The target was an IrrE N-terminal-like domain-containing protein from Microbacteriaceae.

Target sequence: MTKPGGYNPFEHAERLGIQIVYRRLTTSNGLWVPDLHAIFLQPRMRAVHERSVLAHELGHACLGHRHSTPKLERQADHFAARHLIDPQHLDYVRRTSSDPNVWANEVGVTLNLLEVFLKSA

Starting nanobody, numbered sequentially along the chain: EVQLVESGGGLVQPGGSLTLSCAASGFTFSKYEMAWYRQAPGKKRELVAGVEPDGAAYYMDSVKGRFTISRDNAKNSVYLQMNSLRAEDTAVYYCAAINLDGTPSVYWGQGTLVTVSS

Modelled complex:
């Protein structure tokens, strides 16, 4: 029962007053724009990917990032993984499957964020 | 010196129409994304619509289908056509020039007041 009380990055953006703007992006699937207090998202992403991208950009916003470096990108990924992945739910799914792709799908994140979570545990 | 000068605001009845204009100078207009923001009394400033250098436009859900943003790169101008106006559209409307390369930055106009009142 992780769905009703779980982390919702769209609700998190709303609580922070961050406007989500869908528009074509050429170099990334998301962009935190501090001066506009807005996150730009690539339109028409699959739901799991969109959720993961939004949580990553919220990481930039919450951590006060104003630019991108490899270090800051890793920090944003860590933020997203920590917020999106319920450890108890992941433990349950891991007892019922040995396939990491199944785990990522069941907890609702990209495989990359699942790996970030597992390395930081 | 960057300048963004809005015009076209005023008083209009619900269901009416209004066209806002923004004349830009002091930068290479054709390279900037242009946008309209609005701020109602007691509320945060919010994006209304934006238009990329090539003319691709995007809108907030609350104005989609009623508002149309456009730009004329030859005249260094951006426009907002507002149709089917509602009381909740009452706000000061601001023109913005947006640079998204590197560290994002924004130039703001002074604003023009739109009042929708019966």

Nothing was measured at the bench: every structure and every effect on binding was a model's prediction.

## Variant 1

We begin with E52D/L100V/V106I. In the binder's CDR2, E52 formed salt bridges with target R23 and R24. In CDR3, L100 rested on target V33 and F40, and V106 on target D35 and L36.

In this variant, the binder's predicted hold on the target was far weaker. No reliable pose emerged. The shorter side chains at 52 and 100 may have fallen short of their partners, though no single change could be blamed. The starting design remained the template.

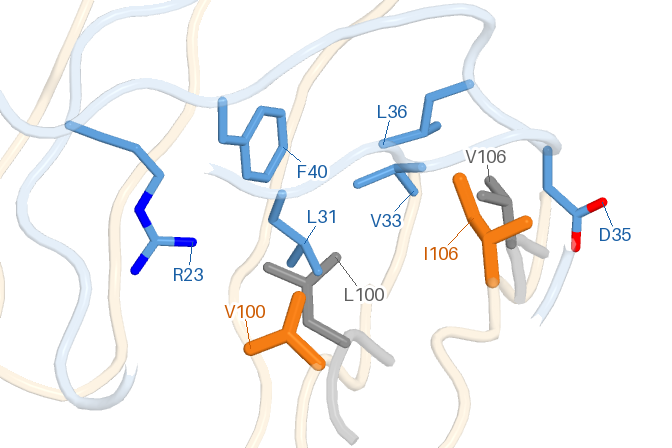
L100V and V106I are shown with old side chains in gray, new ones in orange, and target residues, including V33, L36 and F40, in blue. In every panel, a dashed line is a polar contact in that particular model; some don't hold up in repeat predictions, and the text doesn't count them.

## Variant 2

P104V/S105K/V106I changed three neighbors in CDR3. P104 lay against target V33, S105 grazed target D35, and V106 met target D35 and L36.

The variant showed essentially unchanged predicted binding and was not kept. V104 only brushed target L31 and V33, K105 found no steady partner, and I106 rested on target L36. Elsewhere, L100 reached target L31 and D101 hydrogen-bonded to target T26, while E52 lost its packing against target R23. Gains and losses may have cancelled.

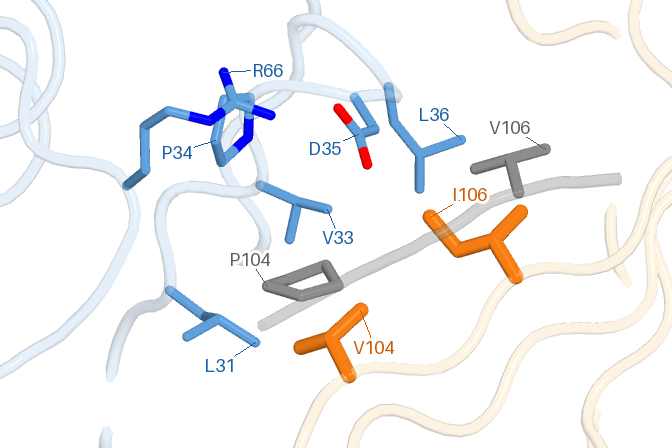
P104V and V106I appear beside target L31, V33, D35 and L36.

## Variant 3

Next came E33R/E52D/Y58R/V106I. E33, in CDR1, formed a salt bridge with target R23, as did E52 with target R23 and R24. Y58, in CDR2, lay across target V21 and R23, and V106 against target D35 and L36.

The predicted call: far worse. The binder could not be placed with confidence. Two new arginines facing target R23 probably brought repulsion where there had been attraction.

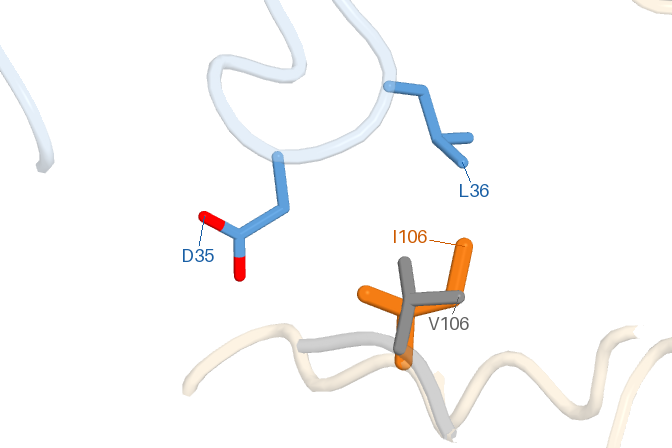
V106I is laid onto the template's pose, near target D35 and L36.

## Variant 4

E33D/E52I changed two glutamates: E33, paired with target R23, and E52, which lay against that arginine and formed salt bridges with both it and target R24.

In the E33D/E52I variant, the predicted hold was far stronger, and this became the template. D33 kept the salt bridge, while I52 gave up its charge pairs but still leaned on target R23. Y58 gained target F40, and L100 gained target R23 and L31. Arginine offers a hydrocarbon stem as well as a charged tip, so a short acid and a nonpolar neighbor may have served both parts and allowed a closer fit. The two changes shared the credit.

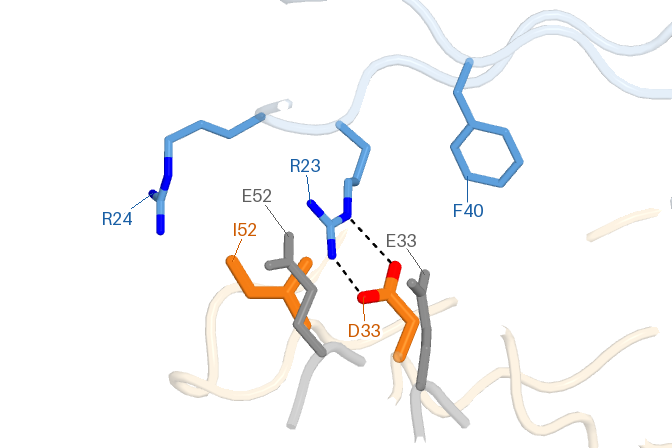
E33D and E52I are shown with target R23, R24 and F40.

## Variant 5

I52D/Y58Q/V106L replaced three packing residues. I52 touched target R23, Y58 covered target V21, R23 and F40, and V106 met target D35 and L36.

The variant showed greatly reduced predicted binding, with no dependable pose. An acid near arginines sounds attractive, but trading isoleucine and an aromatic ring for polar groups probably removed useful packing surface.

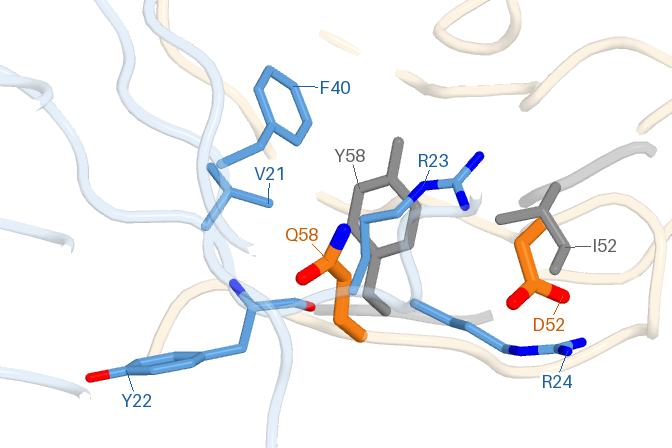
I52D and Y58Q appear with target V21, R23, R24 and F40.

## Variant 6

Y58A/P104N changed the CDR2 tyrosine spanning target V21, R23 and F40, and the CDR3 proline resting on target L31 and V33.

The computed call: far worse. A58 made no lasting contact, and N104 retained only target L31. A methyl group cannot cover what a tyrosine ring does, which made the missing ring a likely cause, although the proline's loss may have contributed.

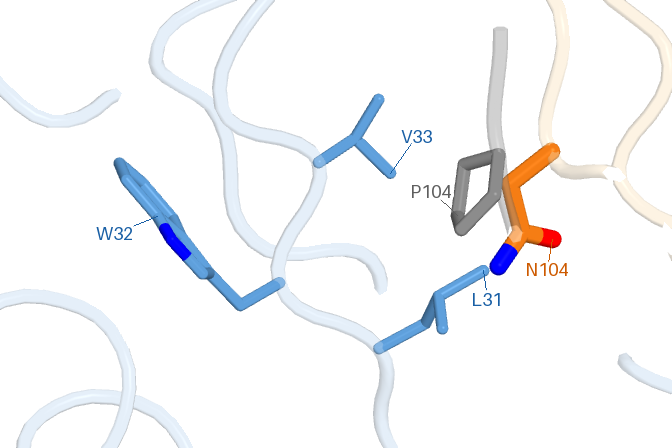
P104N is shown beside target L31, W32 and V33.

## Variant 7

D33R/P53Y/P104F/V106H involved all three loops. D33 paired with target R23, which P53 in CDR2 only grazed. P104 sat on target L31 and V33, and V106 on target D35 and L36.

Here the binder's modelled hold was far weaker, and its placement was uncertain. R33 would be expected to repel target R23, and three bulkier side chains may also have crowded the interface.

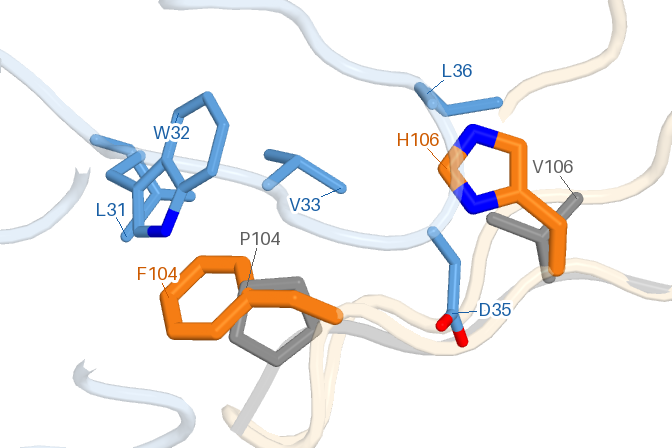
P104F and V106H are laid onto the template's pose, near target L31, V33, D35 and L36.

## Variant 8

Now consider D33P/P53M/Y58A/P104S. Target R23 had a salt bridge from D33 and a glancing contact from P53. Y58 covered target V21, R23 and F40, while P104 met target L31 and V33.

The variant showed sharply reduced predicted binding. There was no trustworthy pose to inspect, but removing the acid and the aromatic ring together plausibly deprived target R23 of two main partners.

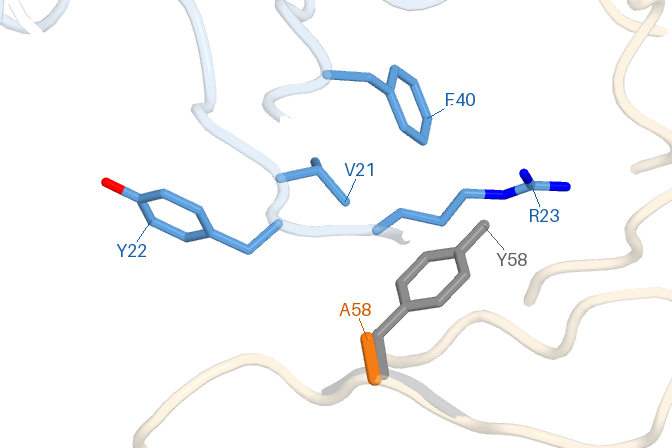
Y58A is laid onto the template's pose, beside target V21, R23 and F40.

## Variant 9

D33E/D101E/V106I added one carbon to each of three side chains. D33 paired with target R23, D101 in CDR3 had no steady partner, and V106 touched target D35 and L36.

The predicted call: worse, so the template stayed. E33 still formed the salt bridge, E101 remained free, and I106 met target L36. However, Y58 lost target F40, L100 lost target R23, and P104 lost target L31. The first two contacts had arrived with E33D/E52I, suggesting that the longer acid at 33 held its neighbors farther from the target.

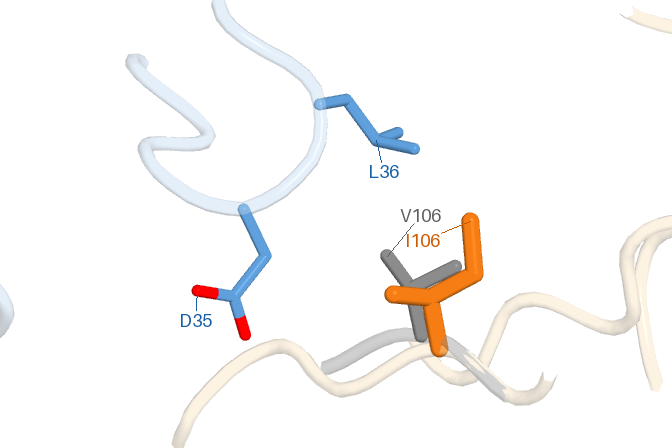
V106I appears with target D35 and L36.

## Variant 10

T103Q/P104W/V106E lay wholly within CDR3. T103 skimmed target R66 and H67, P104 rested on target L31 and V33, and V106 on target D35 and L36.

In this variant, the predicted hold was far weaker. Neither Q103 nor W104 kept a steady contact, and E106 pressed a negative charge against target D35. That repulsion and the lost nonpolar packing probably outweighed a new hydrogen bond from D101 to target T26.

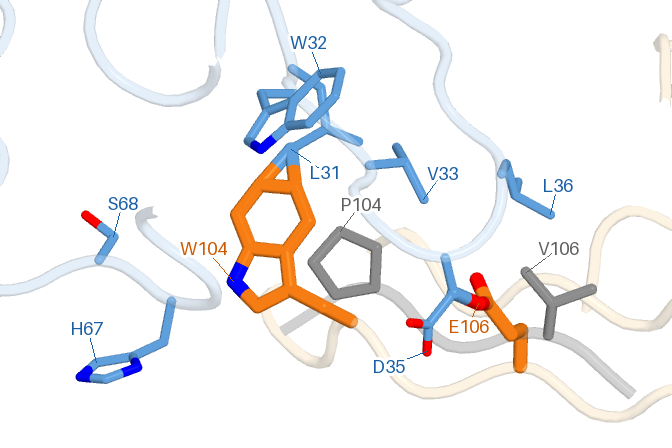
P104W and V106E are shown with target L31, V33, D35 and L36.

## Variant 11

K31S/V106I changed a CDR1 lysine with no stable target contact, along with the valine against target D35 and L36.

The variant showed about the same predicted binding and was not carried forward. S31 also stayed out of contact, I106 touched target L36, and P104 slipped off target L31. Isoleucine seemed an acceptable substitute at 106, presumably because it is branched and nonpolar like valine.

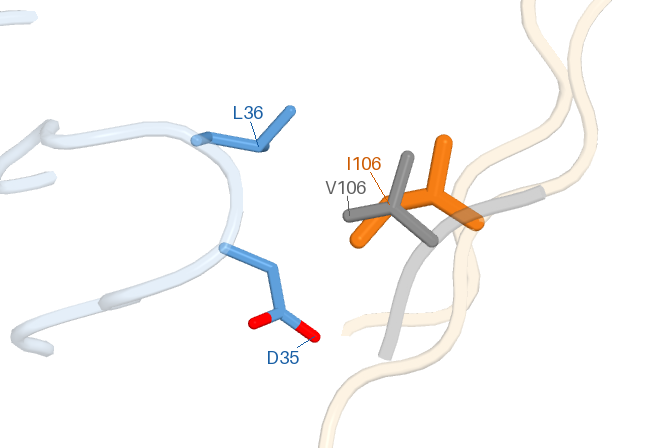
V106I is drawn next to target D35 and L36.

## Variant 12

D33W/L100Y/T103Y/S105Y introduced four aromatic residues. D33 paired with target R23, and L100 nestled among target R23, L31 and F40. T103 lightly touched target R66 and H67, as S105 did target D35.

The computed call: far worse. No convincing pose was found. Tryptophan could not supply the salt bridge, and tyrosine may have been too large for the leucine's place.

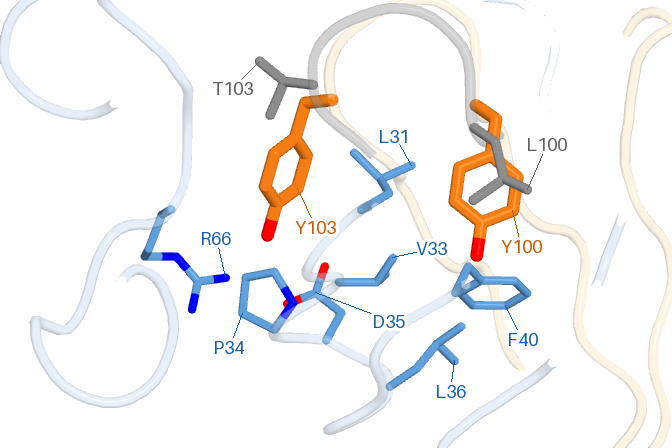
L100Y and T103Y are laid onto the template's pose, near target L31, V33, F40 and R66.

## Variant 13

D33F/I52L/P53A centered on target R23, which D33 held by charge, I52 leaned against and P53 just brushed.

In the D33F/I52L/P53A variant, the expected hold was far weaker, with no reliable placement. Losing the acid was again a plausible cause, although the reshaped side chain at 52 and the missing proline could not be ruled out.

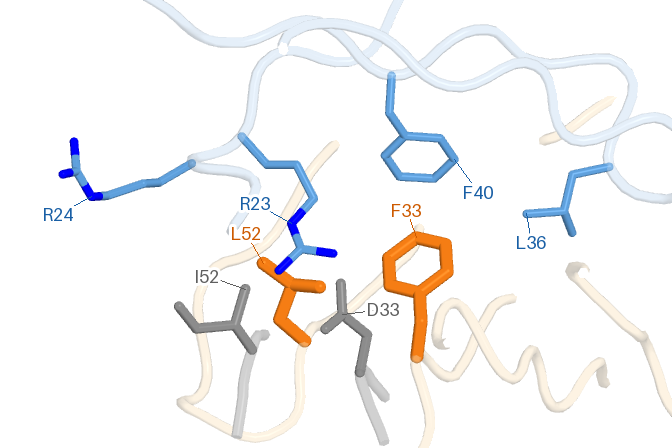
D33F and I52L appear with target R23, R24, L36 and F40.

## Variant 14

D33I/Y58I/I98A made one change per loop. D33 paired with target R23, Y58 spanned target V21, R23 and F40, and I98 in CDR3 rested on target L36.

The variant showed much poorer predicted binding, and its pose was unresolved. Nonpolar character alone was apparently not enough, since these changes removed a charge, a flat ring and most of a packing side chain.

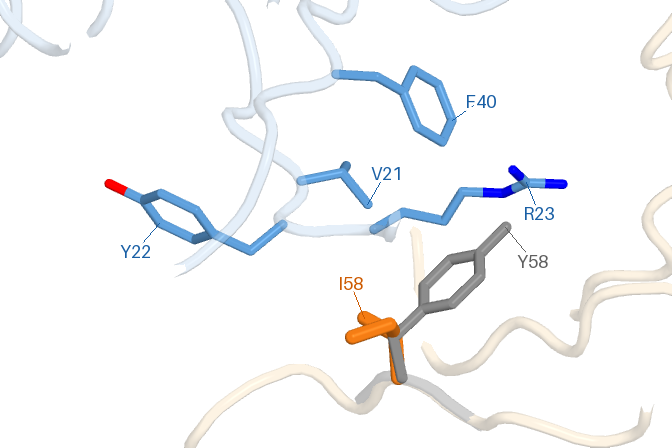
Y58I is laid onto the template's pose, beside target V21, R23 and F40.

## Variant 15

P53G/D101E/P104V replaced two prolines and lengthened an acid. P53 grazed target R23, D101 had no steady contact, and P104 lay on target L31 and V33.

The predicted call: better, and this became the template. G53 made no lasting contact, E101 just reached target T26, and V104 brushed target V33 and D35. These light contacts did not explain the gain. Perhaps removing the prolines let the loops settle more comfortably.

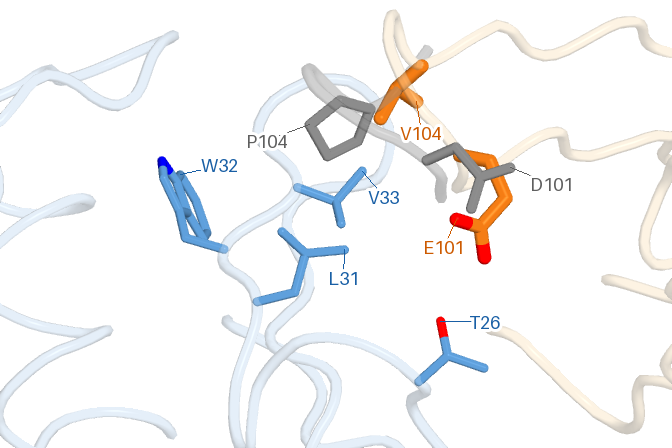
D101E and P104V are shown with target T26, L31, W32 and V33.

## Variant 16

S30I/A56T/A57P/V106I came next. S30 in CDR1 and A57 in CDR2 had no steady partners, A56 skimmed target R24, and V106 now rested on target L36 alone.

In this variant, the predicted hold was stronger, and all four changes were kept. I30 and P57 stayed out of contact, T56 still skimmed target R24, and I106 still met target L36, so the contacts offered no clear reason. V106I had appeared in two neutral variants, hinting that the other changes mattered, possibly through loop shape.

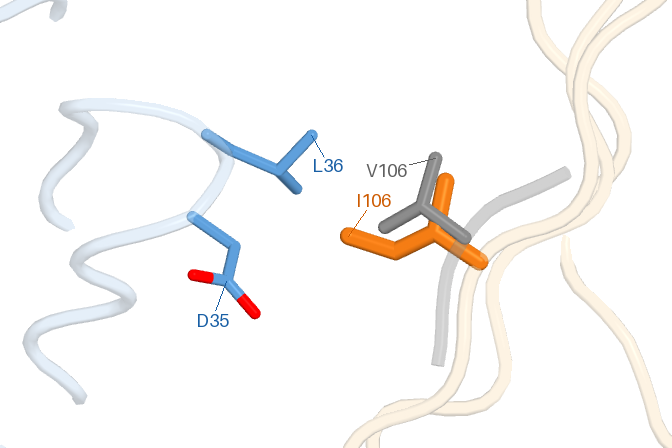
V106I is shown alongside target D35 and L36.

## What the predictions favored

Variant 16 was the best design overall, with a confidently modelled interface and far better predicted binding than the start. It carried S30I/E33D/E52I/P53G/A56T/A57P/D101E/P104V/V106I.

Final sequence: EVQLVESGGGLVQPGGSLTLSCAASGFTFIKYDMAWYRQAPGKKRELVAGVIGDGTPYYMDSVKGRFTISRDNAKNSVYLQMNSLRAEDTAVYYCAAINLEGTVSIYWGQGTLVTVSS

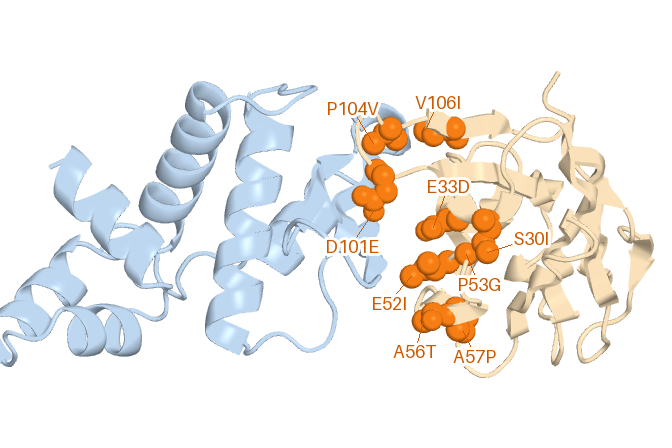
The final complex is shown with the target in pale blue, the binder in pale orange, and side chains that differ from the start as orange spheres.

The predictions favored a binder built around target R23: a short acid at 33 for its charge, with nonpolar I52, aromatic Y58 and aliphatic L100 packed around it. Y58 also covered V21 on a target strand, and L100 reached target L31 and F40. Nearby, D54 formed a salt bridge with target R24, which I52 also touched, and E101 hydrogen-bonded to target T26.

The target's helical L36 was met by the binder's I98, I106 and framework W108, with valine also acceptable at 106. Framework L47 and M60 lay against target V21, and L47 made a backbone hydrogen bond to target Q19, though the framework and D54 were never varied.

Because changes always came in groups, these preferences were inferences. The predictions consistently disfavored variants that removed the acid at 33, removed the ring at 58, put aspartate at 52 or replaced L100. They also argued against bulky aromatics at 104 and an acid at 106 facing target D35.